The target is a HicB-like antitoxin domain-containing protein from Gammaproteobacteria.

Target sequence: MFYPILIQQEGDSAYGVIVPDLPGCHSAGDTFNEAVENAAEAIDFHMETMAEEGIEIPAASDLGELTGNPNYANGVWVMVQVDVVRYLGTAQRINISLPNRLITQIDRFVDTHKAYKDRSKFLADAAMKILHHV

Starting binder, a 69-residue minibinder: SEEARERREAEKRELHREIIRALQRYPELEELSRYVFLWALREARKRGSADPFREAREFLRELVEAAEQ

Backbone model:
Amino acid sequence: MFYPILIQQEGDSAYGVIVPDLPGCHSAGDTFNEAVENAAEAIDFHMETMAEEGIEIPAASDLGELTGNPNYANGVWVMVQVDVVRYLGTAQRINISLPNRLITQIDRFVDTHKAYKDRSKFLADAAMKILHHV
Amino acid sequence: SEEARERREAEKRELHREIIRALQRYPELEELSRYVFLWALREARKRGSADPFREAREFLRELVEAAEQ
Repeated sequence: MFYPILIQQEGDSAYGVIVPDLPGCHSAGDTFNEAVENAAEAIDFHMETMAEEGIEIPAASDLGELTGNPNYANGVWVMVQVDVVRYLGTAQRINISLPNRLITQIDRFVDTHKAYKDRSKFLADAAMKILHHV
Repeated sequence: SEEARERREAEKRELHREIIRALQRYPELEELSRYVFLWALREARKRGSADPFREAREFLRELVEAAEQ
């Protein structure tokens, strides 16, 4: 899922980061690229902490709505990709039935795509896309 | 050492938990908390801190604790 962040220059040399969907997720950098890298790390840490506290991970806001907000009038928007499935809690085994050829297609896909460890990861990501219309 | 690294990571997580819990309870403090964090980060860098981000989060946690009393 892609979360929007706003990079704003703070004075002469510092770049501050706003993460609208994650209140309290503060970061900064001395360069634009460092601010983005620090923000990505801060987001992962923030979401891990939310998961440990049992706080529901908020869905990403629509960038089009955020760019219309005058409180965000100055800065550069960046989209940060987050694997939110990692933070949805402990796995539960379930039994499901799928068409045999679909199972074969899923298995071939996960064997050839490093981002997808197994069937479970594939199905979780697909479910997230449908649930969040992405 | 691995034990020292684990202890530092546990401290960072606990510090961040306190901030998250406070902002869940007092969401109106979000803008103030951002300003305070950025100010504290700038001050820690002026002092030549070895870990300015940790110092800024520590200062923010102290502010949040004061607001909760």

The structures described here, and every change in binding, came from a structure prediction model's own confidence in the interface; nothing was measured in the lab.

The first mutant combined R21K and L60G. In the parent, which was the starting binder, R21 sat on helix 1 and formed a salt bridge with the target's E53, while L60, on helix 3, only grazed the target's H26. The predicted effect was neutral, so the parent was kept. K21 still paired with E53 and lay against it, and G60 had no lasting contact with the target. Lysine carries the same positive charge as arginine, which probably explains why the exchange at 21 was tolerated.

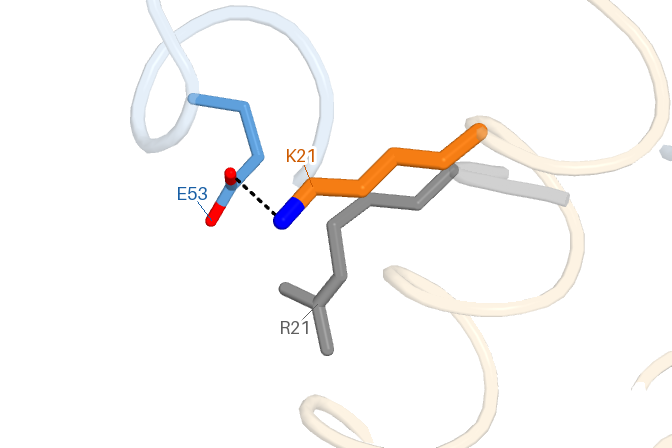
Close-up of R21K, with the old side chain in gray, the new one in orange and the target's E53 in blue. Only one of the repeated predictions is pictured each time, with dashes for its possible hydrogen bonds; the discussion ignores those that don't recur across predictions.

Next came R13Q + R45K. R13, on helix 1, rested against the target's F45, and R45, near the end of helix 2, formed a salt bridge with the target's D30. The predicted effect was positive, and this mutant became the new parent. Q13 kept its contact with F45 and added hydrogen bonds to the target's E48 and E52, while K45 preserved the salt bridge with D30. Elsewhere, the binder's R57 gained a contact with F45, but Q24 lost its contact with the target's I55 and F53 lost its contact with the target's A28. The new hydrogen bonds of Q13 are a plausible source of the gain, though the two mutations were not tested apart.

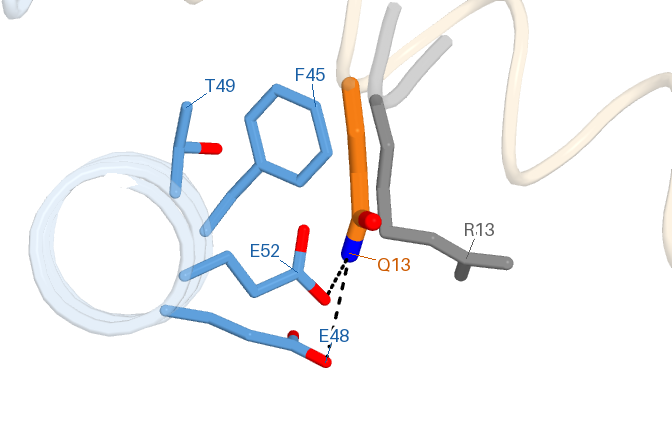
Close-up of R13Q, with the target's F45, E48, T49 and E52.

L38D was then made alone. L38, on helix 2, lay against the target's G16 in the parent, and had touched E10 in the starting binder. The mutation swaps a greasy side chain for a negatively charged one of smaller size. The predicted effect was strongly negative, and the parent stayed. The model could no longer place the binder with confidence, so no contacts can be read for D38. A likely reason is that a charged group is a poor substitute for a greasy one at this contact, the more so with the acidic E10 nearby.

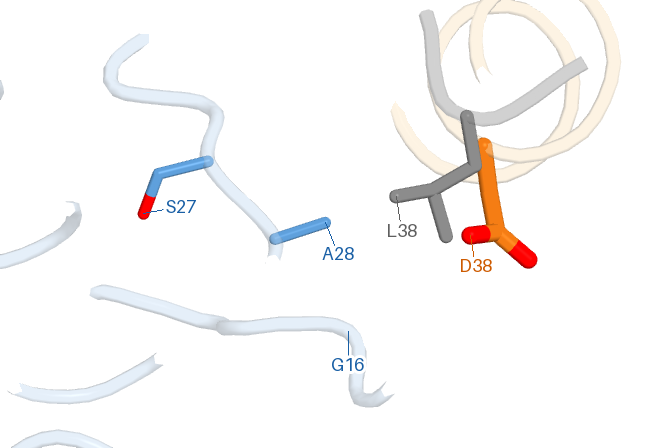
Close-up of L38D, with the target's G16, S27 and A28.

The following mutant paired H16Y with E30W. H16, in the middle of helix 1, touched the target's F45, H46 and T49 and hydrogen-bonded to H46. E30, at the start of helix 2, touched the target's P23 and hydrogen-bonded to the backbone of G24. Both mutations bring in larger aromatic side chains. The predicted effect was strongly negative, and the parent was retained. With the binding pose lost, the new contacts are unknown. The added bulk may not have fitted, but the result cannot be assigned to either position.

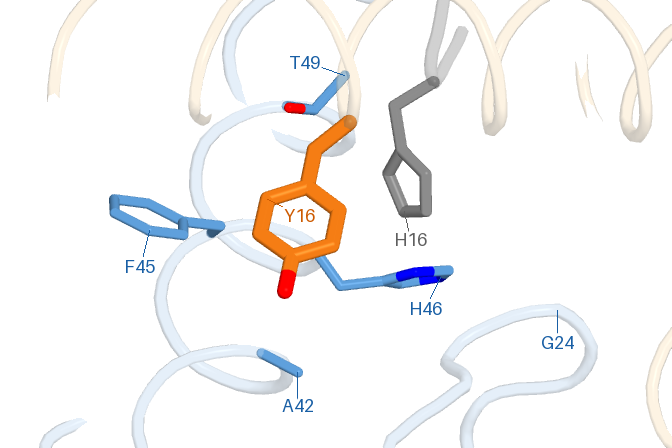
Close-up of H16Y, with the target's G24, A42, F45, H46 and T49.

I19S changed a single residue on helix 1. I19 made only a marginal contact with the target's G24, and serine is both smaller and polar. The predicted effect was strongly negative, so I19 remained in the parent. The model gave no reliable placement for the mutant. One slight contact does not explain so large a drop; the loss of a greasy side chain may have mattered in some way the contacts do not show.

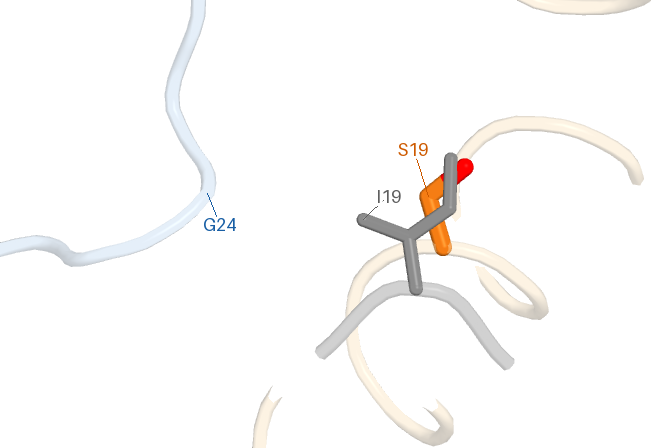
Close-up of I19S, with the target's G24.

Q13F + R34T came next. Q13 touched F45 and hydrogen-bonded to E48 and E52. R34, on helix 2, formed a salt bridge with the target's E10 and lay against I18 and H26. The predicted effect was negative, though less severely than for the three mutants before it, and the parent was unchanged. The binding pose was again uncertain. F13 has no polar group in its side chain to hydrogen-bond with E48 or E52, and T34 has no charge to pair with E10; either loss may have contributed.

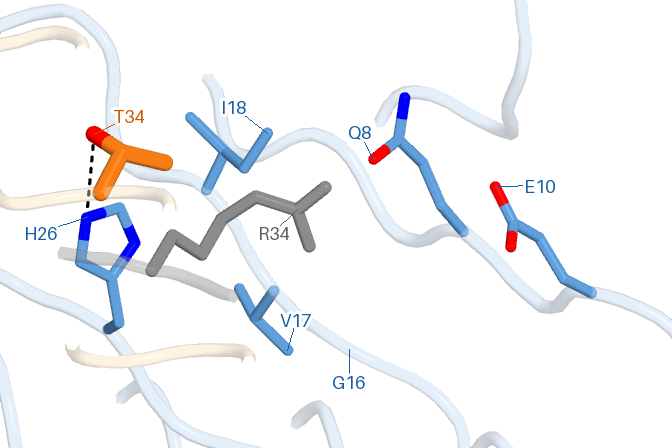
Close-up of R34T, with the target's Q8, E10, G16, V17, I18 and H26.

I20K + R21A altered two neighbors on helix 1. I20 packed against the target's H46 and T49, and R21 held its salt bridge with E53. One mutation adds a positive charge and the other removes one. The predicted effect was strongly negative, and the parent carried on. No dependable pose was left from which to read contacts. K20 put a charge where a greasy side chain had been, and A21 could no longer pair with E53, so both changes are reasonable suspects.

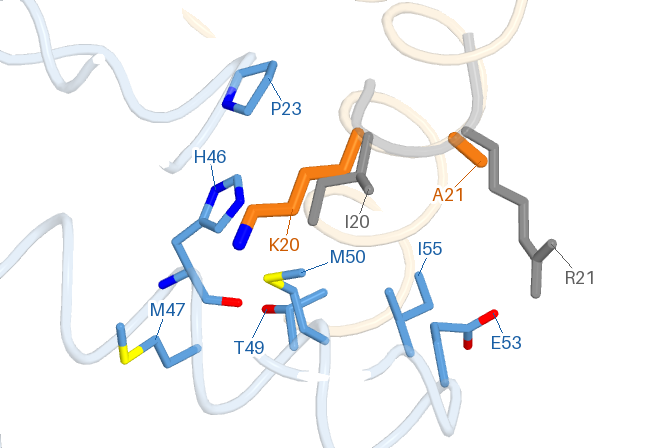
Close-up of I20K and R21A, with the mutant laid onto the parent's pose, showing the target's P23, H46, M47, T49, M50, E53 and I55.

Q13M + H16A followed. Q13 contributed its contact with F45 and its hydrogen bonds to E48 and E52; H16 contributed its contacts with F45, H46 and T49 and its hydrogen bond to H46. The predicted effect was strongly negative, and both original residues stayed in the parent. The model lost confidence in the complex. Neither new side chain can form the hydrogen bonds of the one it replaced, which is a likely part of the problem, although the two contributions cannot be separated.

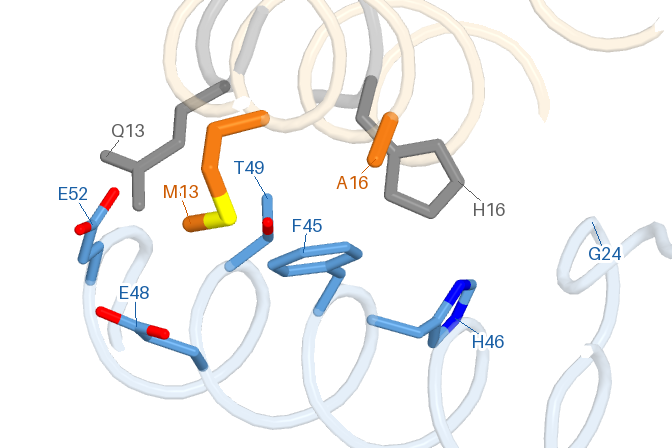
Close-up of Q13M and H16A, with the target's G24, F45, H46, E48, T49 and E52.

The next mutant was Q13N + I20Y. Asparagine has the same amide group as glutamine on a shorter side chain, while tyrosine is larger than isoleucine and carries a hydroxyl. Q13 was still bound to F45, E48 and E52, and I20 to H46 and T49. The predicted effect was strongly negative, and the parent held. Without a trustworthy pose, the cause remains open; a shorter reach at 13 and extra bulk at 20 are both possible.

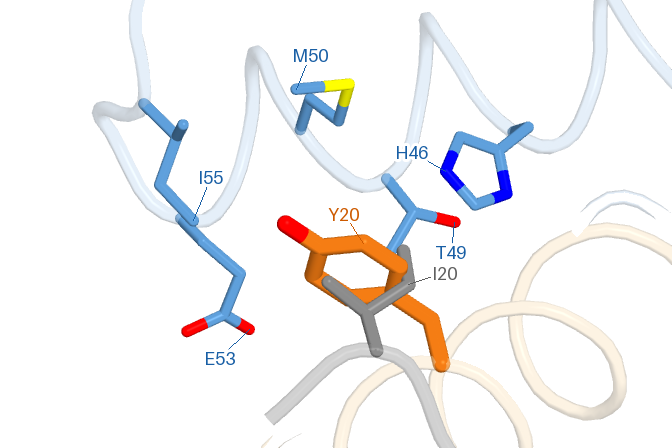
Close-up of I20Y, with the target's H46, T49, M50, E53 and I55.

I19H + R34T returned to two positions already seen. I19 still only brushed G24, and R34 still paired with E10 and touched I18 and H26. The predicted effect was strongly negative, so neither mutation was kept. The pose was lost once more. Histidine, like serine, is more polar than isoleucine, which fits a preference for a greasy residue at 19, but R34T may have added to the loss.

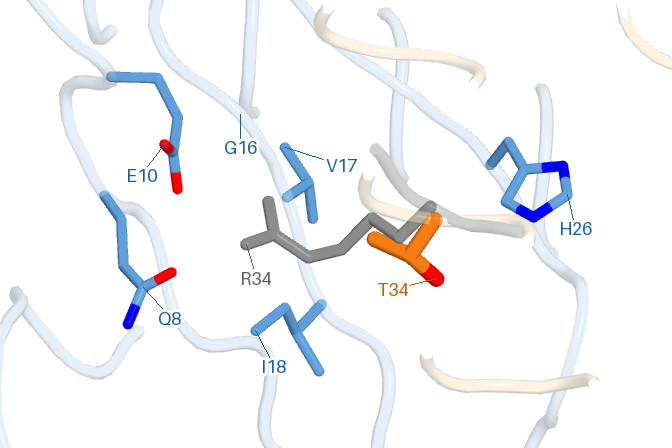
Close-up of R34T, here combined with I19H, with the target's Q8, E10, G16, V17, I18 and H26.

In E9R + H16Q, both mutations lay on helix 1. E9 made little more than a passing contact with F45, and H16 made its usual contacts with F45, H46 and T49, including the hydrogen bond to H46. The predicted effect was neutral, and the parent did not change. R9 formed a salt bridge with the target's E48. Q16 kept its contact with F45 and the hydrogen bond to H46, and added one to the backbone of G24, but no longer touched T49; R57 also lost F45. Glutamine is polar and can hydrogen-bond as histidine does, which probably helped it stand in.

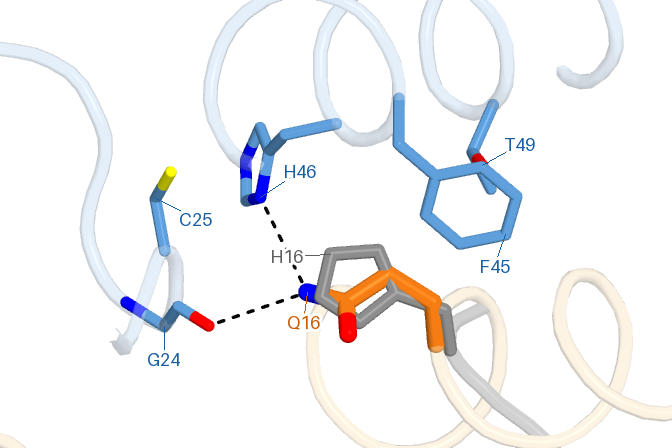
Close-up of H16Q, with the target's G24, C25, F45, H46 and T49.

L41W was a single mutation on helix 2. L41 had only a faint contact with the target's A28, and tryptophan is much larger and aromatic. The predicted effect was strongly positive, and W41 entered the parent. It lay against the target's A14, A28, G29 and D30, while R34 lost its salt bridge with E10. The broad side chain probably covered a surface that leucine hardly reached, and in the prediction this outweighed the lost charge pair.

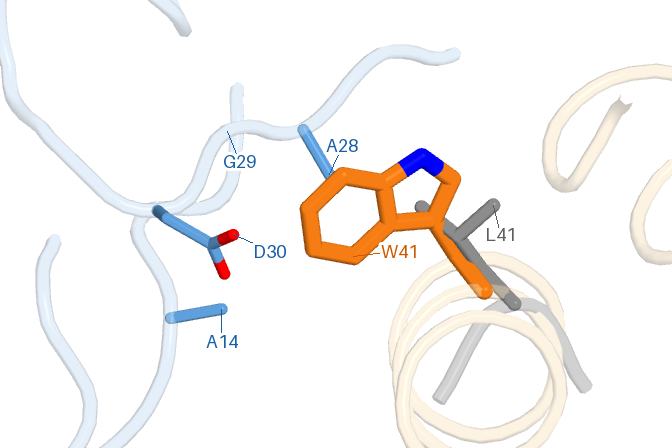
Close-up of L41W, with the target's A14, A28, G29 and D30.

E58R + L63A changed two helix 3 residues, neither of which had a lasting contact with the target. The predicted effect was positive, and the double mutant became the parent. R58 and A63 did not touch the target either. Elsewhere, H16 gained C25 and A42 but lost T49, I19 gained a firmer contact with G24, K12 lost F45, and R17 lost T49. These shifts accompany the gain, but the contacts do not show how the mutations caused it.

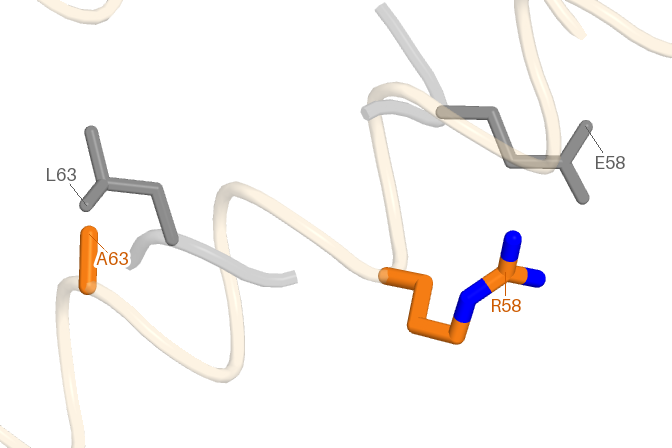
Close-up of E58R and L63A, with the old binder laid onto the new pose and no target residue close enough to be drawn.

Q13I + Q24Y was built on that parent. Q13 now touched F45 without its earlier hydrogen bonds, and Q24, near the end of helix 1, touched I55. The predicted effect was strongly negative, and the parent was kept. I13 still met F45, but Y24 had no lasting contact. H16 lost C25 and A42 and regained T49, I19 lost G24, and R17 gained a salt bridge with E53. The contact between Q24 and I55 had also vanished in the favorable R13Q + R45K mutant, so its loss alone is a weak explanation, and the size of the drop remains unexplained.

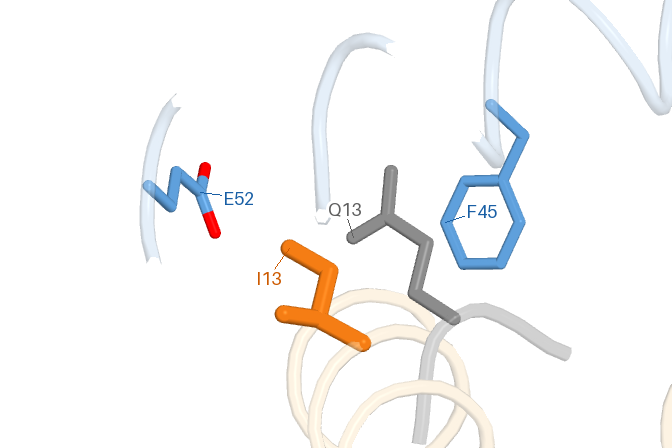
Close-up of Q13I, with the old binder laid onto the new pose and the target's F45 and E52.

Q13R + W41E restored the starting residue at 13 and put an acid at 41. Q13 touched F45, and W41 lay against A28 and G29. The predicted effect was neutral, leaving the parent in place. R13 also met F45, whereas E41 made only weak contact with S27 and A28. R17 gained T49, F37 lost S27, and K45 no longer lay against D30. Given how much L41W had helped, a loss might have been expected; R13 may have compensated, but the contacts do not settle it.

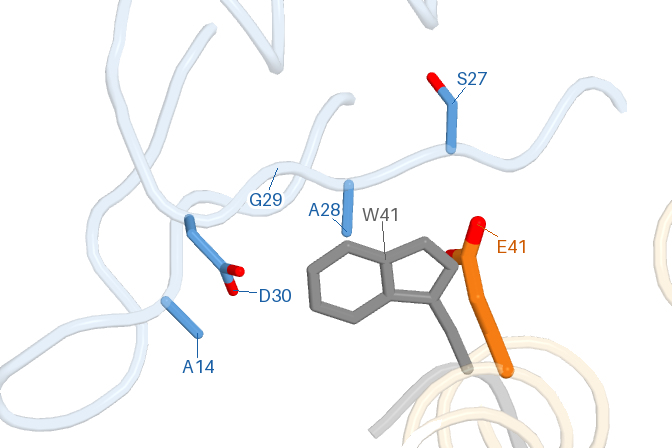
Close-up of W41E, with the target's A14, S27, A28, G29 and D30.

R34E + K45P removed two positive charges from helix 2. R34 hydrogen-bonded to Q8, formed a salt bridge with E10 and touched I18 and H26, with its own backbone also hydrogen-bonded to H26. K45 paired with D30. The predicted effect was neutral, and the parent remained. E34 kept the backbone hydrogen bond and the contact with H26, P45 touched nothing lasting, and W41 regained A14. The two salt bridges may therefore add little in the prediction, at least with W41 present.

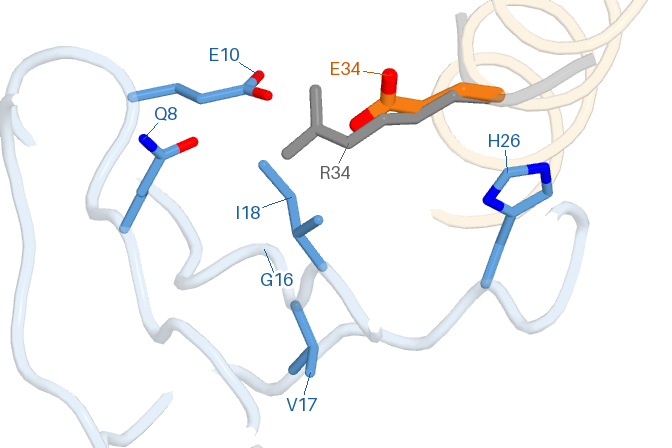
Close-up of R34E, with the target's Q8, E10, G16, V17, I18 and H26.

The best design overall was thus the parent with R13Q, L41W, R45K, E58R and L63A, and its predicted improvement over the starting binder was large.

Final binder: SEEARERREAEKQELHREIIRALQRYPELEELSRYVFLWAWREAKKRGSADPFREARRFLREAVEAAEQ

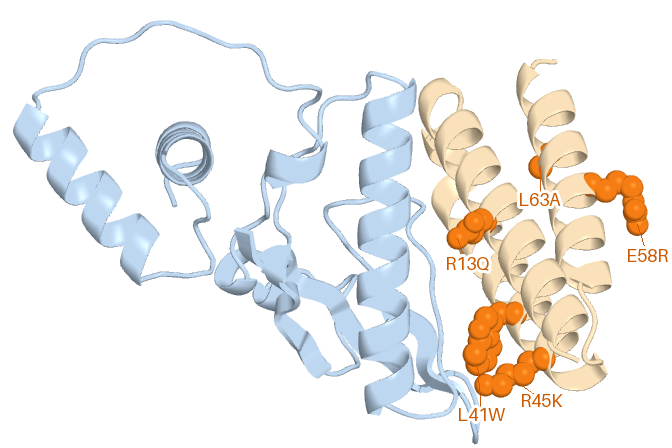
The whole final complex, with the target in pale blue, the binder in pale orange and the side chains that differ from the start as orange spheres.

For this target, the predictions favor a binder whose helices 1 and 2 carry most of the interface. On helix 2, position 41 favors a broad aromatic side chain against A28 and G29, although W41E was tolerated alongside Q13R. Position 38 calls for a greasy residue, not an acid. On helix 1, position 19 also favors a greasy residue over a polar one, and isoleucine looks best at 20, where lysine and tyrosine failed only in pairs. Position 16, facing F45 and H46, accepts histidine or glutamine; alanine and tyrosine appeared only in losing pairs. Position 21 suits a positive charge facing E53. At 13, glutamine or arginine is the safer choice, since phenylalanine, methionine, isoleucine and asparagine all sat in losing pairs. Positive charges at 34 and 45 can pair with E10 and D30, but seem dispensable: R34T lost twice in company, yet R34E + K45P cost nothing. Finally, changes away from the interface, as at 58 and 63, can shift the prediction for reasons the contacts do not reveal.